Designing a minibinder for fungal trehalose-6-phosphate synthase

The surface this minibinder covers on fungal trehalose-6-phosphate synthase has two parts: a group of helices and loops that mix hydrophobic and polar side chains, and a neighbouring beta strand. The 73-residue binder lays its helix against the first and pairs its third strand with the second. All the structures and binding effects described here come from computation, and none has been measured.

Target sequence: MSLVGSQSQQPESGSSTNDDLRLLVVSNRLPVTITKDAEGAYQYKMSSGGLVSALSGLKRMMKFTWIGWPGINIPEEDRALVQKELLEKHSCLPVFIDDEIADMHYNGFSNSILWPLFHYHPGEISFNEEDWGAYQQANTLFAKAITEIVREGDLVWVQDYHLMLLPRLLREEVNNQRESDQPVKNIKIGFFLHTPFPSSEVYR

Starting binder: MKKPQNVKLQVTFLFYDKDGNLVEKEIEYIYYRDDAFKQDKGLFRLVRKKNKEGKKKGYNSATFYMEIEDDER

Computed backbone of the complex, before any changes:
């Protein structure tokens, strides 16, 4: 029996109104390329393949929201507009990250430390304090952004080594909001990492 | 920031041969106890260890983990 009276009858910013499942797919990058033309207008080109193709079979059963870094630094004054356009037109929620933090997170920690760590490169790997801090900060920004939109019953599917702290941080953020008027308590958080056999990529 | 005392991670390691067949599955638990930084590094080390074990056998690895409630009295 549908709970029509208890659901949002007029979703406004991409919120799900279905009582089935809502999936928040979280990856380091959004499946979109964002550019700014000479007039200052933002252009959005959706990616094809990869995750989008893999999830196409599930679209009939649930609504997706994609969550990730838009790939460029968006100035503070533009963030509300870019977020609105991405969410309404492309079902994407951007996590805004300044260039310095984004570079240290992606290049400094994830690709320079975690990727070799998980792909069996030899030697002792010590955490660079600054890059580790950026990794933590990026994961925290993701957790805060997700916490602002999660709803009771959401499934949060976090992908890849860029975001390995996110499940813990998101749970902490959600728990910190238990004192609010309408706390979200029952979300499911999962993490997936695929580590393929790397020999063929190395040849390039 | 204080870590939540009830966060427990069930970590499932899946190993696939070169043809994509699932050949091994292992389950481990990571408990959130004292220091979030040590816990996070522990997770990285565990994943590295299991990936290395899989590679020695010629396997690709996938790691899935999710929270479980720790209702230990």

Each trial is made from, and compared with, the working design, meaning the best variant up to that point.

Trial 1. What happens when F37D puts an acid in place of an aromatic ring on the binder's helix?

Result: The substitution is predicted to strengthen binding greatly and enters the working design. F37 rests against target F127 and W132, whereas D37 hydrogen bonds to target W132 and Q136. The indole NH of tryptophan and the amide of glutamine can both donate to a carboxylate, which probably explains why an acid suits this partly aromatic patch.

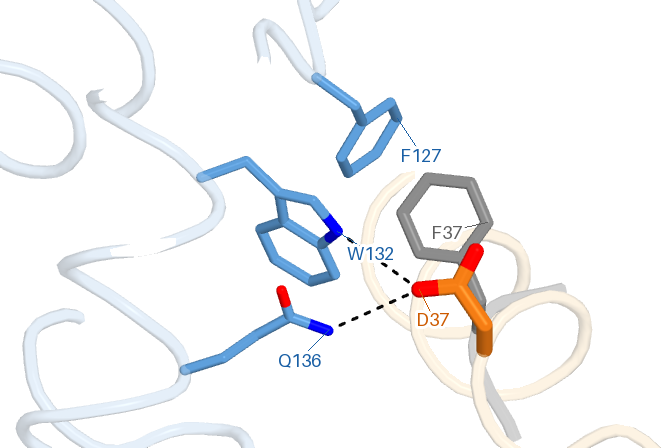
F37D beside target F127, W132 and Q136, with the old side chain gray, the new one orange and target residues blue. These views use one predicted model apiece and draw its polar contacts as dashes; some don't hold up in repeat predictions, and the text doesn't count them.

Trial 2. How does the binder fare with K25L in its second strand and F64N in its third?

Result: Computed binding goes down, and neither substitution is kept. Position 25 has no lasting contact with the target in either form. F64 lies against target F192, while N64 only grazes F191 and F192. Lost hydrophobic contact is the likelier cause, though the two changes are not tested separately.

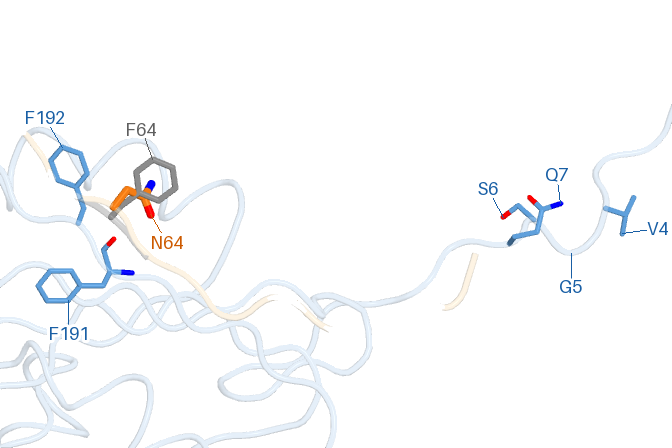
F64N with target F191 and F192.

Trial 3. What if two aromatic residues of the third strand become aliphatic, through F64I and Y65L?

Result: This variant is predicted to bind better and becomes the working design. I64 retains the contact with target F192. L65 keeps the backbone pairing and side-chain contact with target F191, but gives up the tyrosine's contact with P167 and its hydrogen bond to the M164 backbone. These contacts do not explain the gain, and neither substitution can take sole credit.

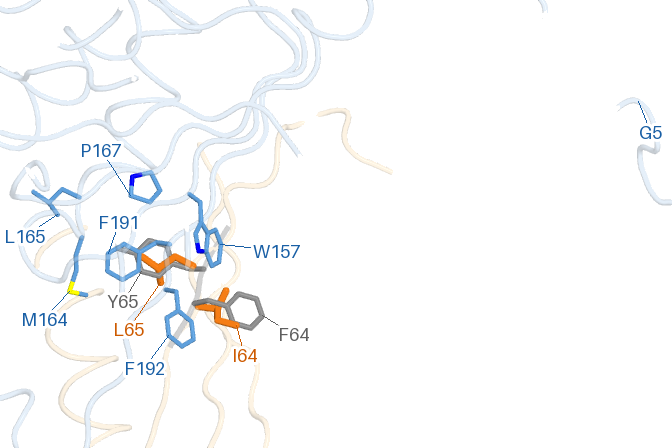
F64I and Y65L with target M164, P167, F191 and F192.

Trial 4. Does it matter if E72D shortens an acid in the binder's tail?

Result: Computed binding is essentially unchanged, so E72 stays. Neither acid settles against the target.

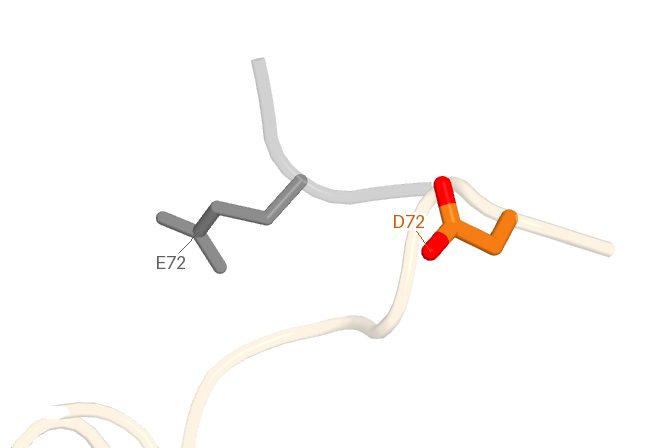
E72D, with the old binder laid onto the new pose and no target residue near enough to draw.

Trial 5. What follows from K41D in the helix and Y59S in the loop after it?

Result: The pair is predicted to be severely damaging and is set aside. In the working design, K41 lies against target F127 and W132, and Y59 brushes target Y120 and F197. The variant cannot be placed reliably on the target, so its contacts are unknown. A short acid may be a poor replacement for lysine's long hydrocarbon stem, but Y59S could also contribute.

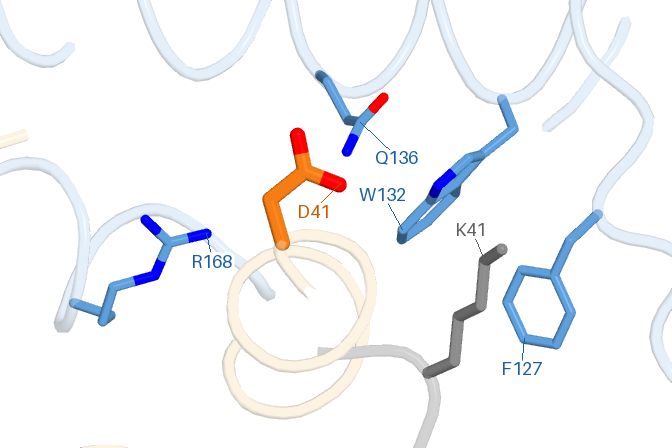
K41D near target F127 and W132, with the variant laid onto the earlier design's pose.

Trial 6. What about K41S in the helix, with L65Y returning tyrosine to the third strand?

Result: The variant is predicted to bind far worse, and the working design stands. S41 loses hold of target F127 and W132, while Y65 recovers its earlier contacts with target M164 and P167. Serine may be too short to reach the rings, although this trial also undoes part of the favourable pair from trial 3.

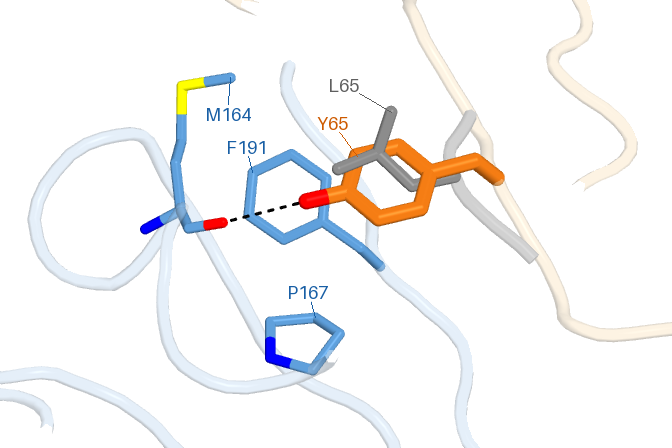
L65Y with target M164, P167 and F191.

Trial 7. How do K41L in the helix and S61M and L65I in the third strand compare?

Result: Together they are predicted to be tolerated, with no clear gain, and are not carried forward. L41 still reaches target F127, though not W132. M61 keeps the backbone pairing with target T195 without serine's side-chain hydrogen bond, and I65 meets target F191 as leucine does. Taken with trials 5 and 6, this suggests that position 41 needs hydrocarbon reach more than positive charge.

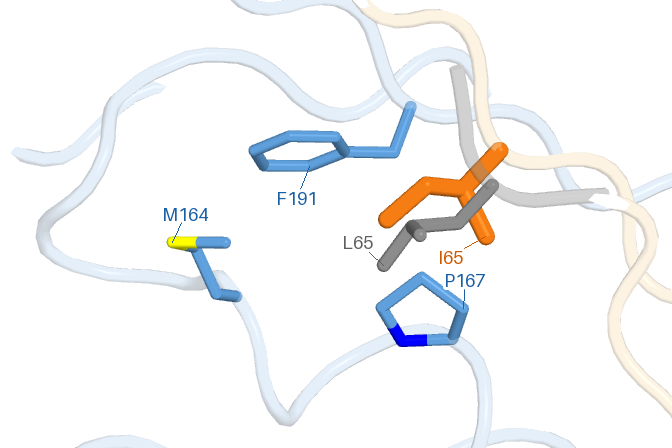
L65I with target M164, P167 and F191.

Trial 8. What does removing a helix side chain with D37G do?

Result: It is predicted to weaken binding, so D37 remains. Glycine makes no stable target contact, and the hydrogen bonds to target W132 and Q136 disappear. Aspartate therefore seems to contribute something of its own, beyond relieving the site of phenylalanine's bulk.

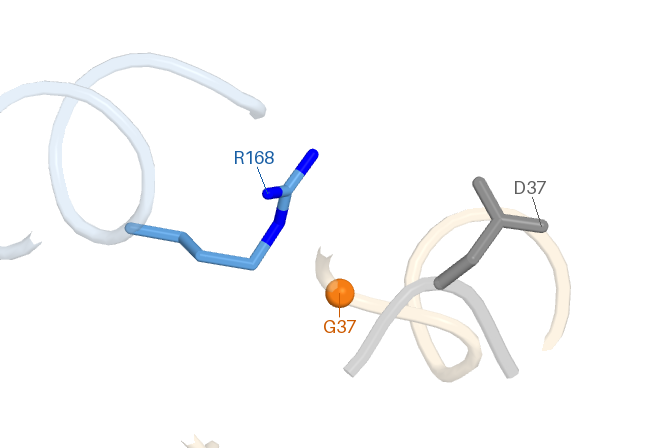
D37G near target R168, with the old binder laid onto the new pose.

Trial 9. Where do N60F and S61M in the third strand, plus E72D in the tail, leave the design?

Result: The variant is inferior by the score and is dropped. N60 hydrogen bonds to the backbone of target F197, and F60 trades that bond for nonpolar contact with the same residue. M61 stays paired with target T195, and position 72 remains unengaged. Since S61M and E72D each appear in a neutral trial, suspicion falls on N60F, although it is not tested alone.

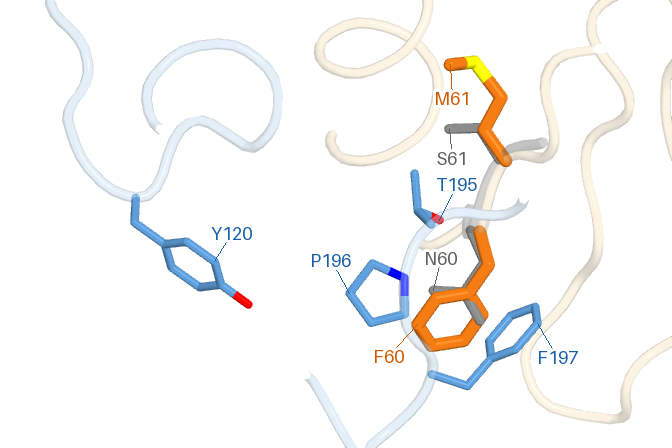
N60F and S61M with target Y120, T195, P196 and F197.

Trial 10. What comes of V7L in the first strand, with N51F and K55I in the helix?

Result: The combination is predicted to be advantageous, and all three join the working design. Position 7 moves from target R168 and R171 to R171 and E172. Where N51 only skims the surface, F51 sits against target F118, T195 and F197. Position 55 keeps target F197 and exchanges Y120 for Y203. Nonpolar side chains plausibly suit this aromatic patch, but the credit belongs to the set.

The whole binder also shifts. Target T195 now pairs with binder A62 instead of S61, and binder L65 lies against target F192. Binder Q5, F15 and Y16 gain contacts with target E172, F197 and H194, respectively.

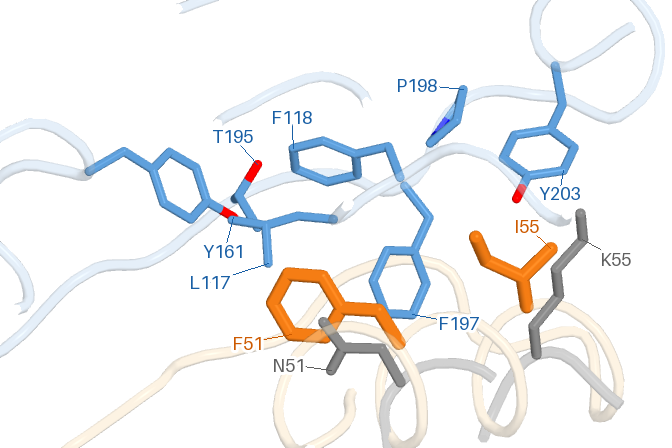
N51F and K55I with target F118, T195, F197 and Y203.

Trial 11. What is the effect of the beta-branched residues introduced by F51I in the helix and A62V and L65I in the third strand?

Result: Computed binding holds about level, and the working design is retained. I51 keeps target F118 and F197, losing T195 but adding L117 and P122. V62 preserves alanine's contacts with target H194, T195 and F197, while I65 has only a glancing hold on target F191 and F192. An aromatic ring appears dispensable at position 51.

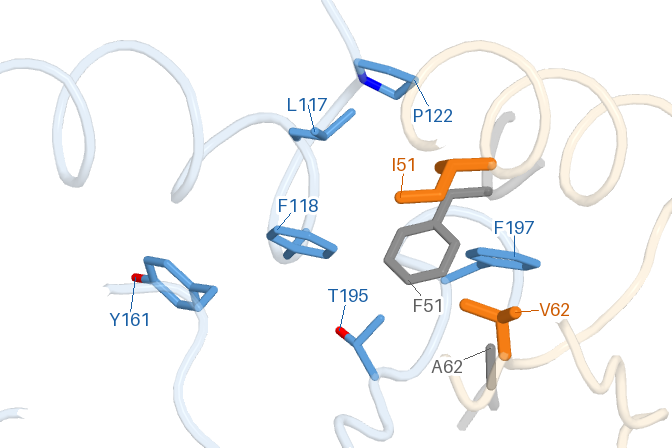
F51I and A62V with target L117, F118, P122, T195 and F197.

Trial 12. How does the interface respond to V47I and F51L in the helix, with N60A in the third strand?

Result: The variant is predicted to bind about as well and is not adopted. I47 keeps target L117 and adds M164, and L51 meets the same target residues as F51. In the shifted pose, position 60 bonds to target F197 backbone to backbone, which alanine can do as readily as asparagine.

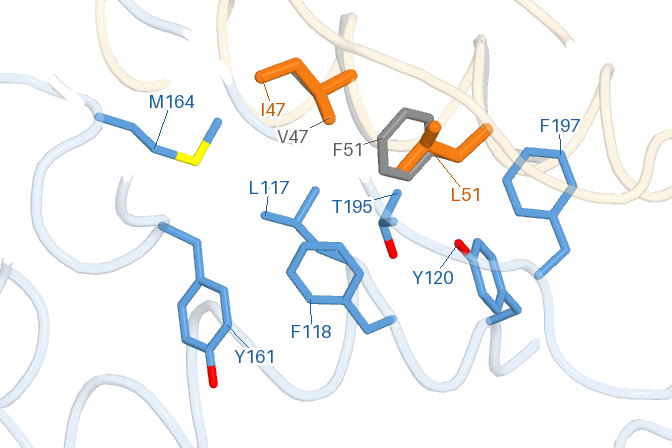
V47I and F51L with target L117, F118, M164, T195 and F197.

Trial 13. What happens when E67G removes an acid from the third strand?

Result: The two designs are comparable by the score, so E67 stays. This glutamate forms a salt bridge with target R171 in the starting design, but in the working design it merely grazes target I189, as does glycine. There is apparently little left to lose.

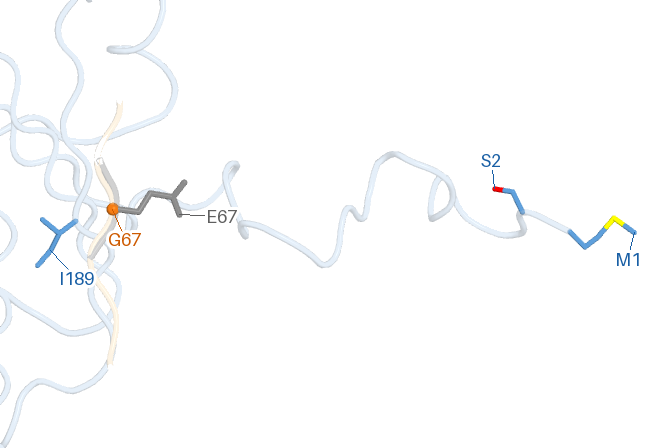
E67G near target I189.

Trial 14. What if F51L in the helix and N60A in the third strand are combined with I68V farther along that strand?

Result: Predicted binding hardly moves, and none is kept. L51 touches target T195 and F197 but here misses F118, and A60 maintains the backbone pairing. The smaller V68 loses target R168 while holding P167, R171 and I189, which seems to be enough.

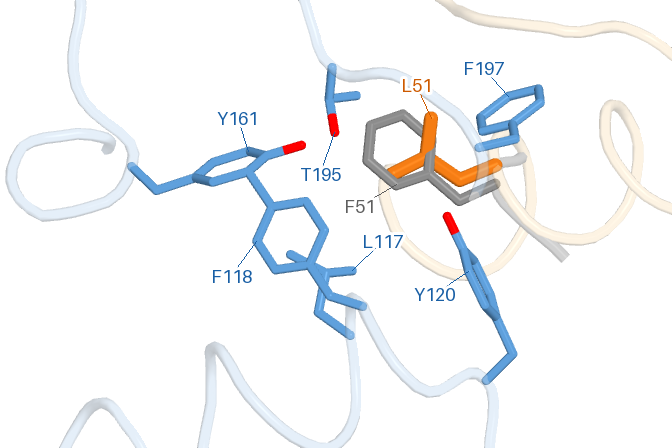
F51L with target F118, T195 and F197.

Trial 15. How does the binder take Q5H in its opening loop, Y16R in the first strand and I68P in the third?

Result: The set is predicted to be tolerated without benefit, leaving the working design as it is. H5 touches and hydrogen bonds to target E172 but lacks glutamine's bonds to N175 and N176. R16 gives up tyrosine's contact with target H194. P68 loses target R168 and keeps P167, R171 and I189. Proline often disrupts strands, and it may be accommodated here because it sits near the strand's end.

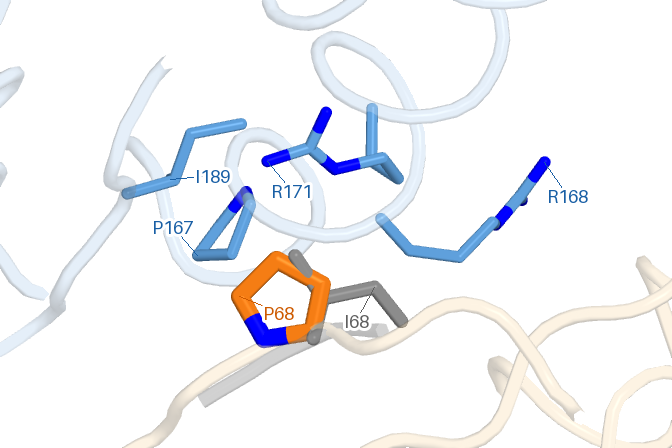
I68P with target P167, R168, R171 and I189.

The best design overall is the one from trial 10, carrying V7L, F37D, N51F, K55I, F64I and Y65L. It is predicted to bind far better than the start, and its interface is modelled with confidence.

Final binder: MKKPQNLKLQVTFLFYDKDGNLVEKEIEYIYYRDDADKQDKGLFRLVRKKFKEGIKKGYNSATILMEIEDDER

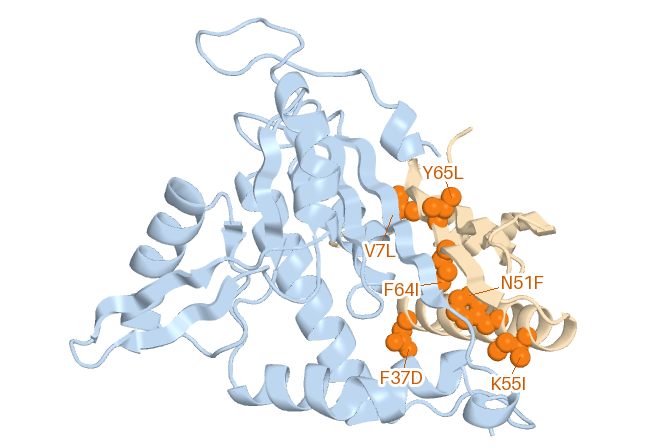
The final complex, with the target pale blue, the binder pale orange and the side chains that differ from the start as orange spheres.

What, then, does this target want from a binder? Along the binder's helix, the predictions favour aspartate at 37 to accept hydrogen bonds from target W132 and Q136, and a side chain with hydrocarbon reach, lysine or leucine, at 41. They also favour hydrophobic residues at 51 and 55 around target F197, with phenylalanine, leucine and isoleucine all serving at 51. Binder F44 sits in a hydrophobic cluster, D40 forms a salt bridge with target R168, and R48 bonds to the target backbone, though none of these is varied.

Along the third strand, the predictions favour backbone pairing with the target from F191 to F197, supported by aliphatic residues at binder positions 64 and 65. Positions 67, 68 and 72 accept the changes tried. The choices to avoid are phenylalanine or glycine at 37 and, on the less certain evidence of combined substitutions, short polar residues at 41, asparagine at 64 and phenylalanine at 60.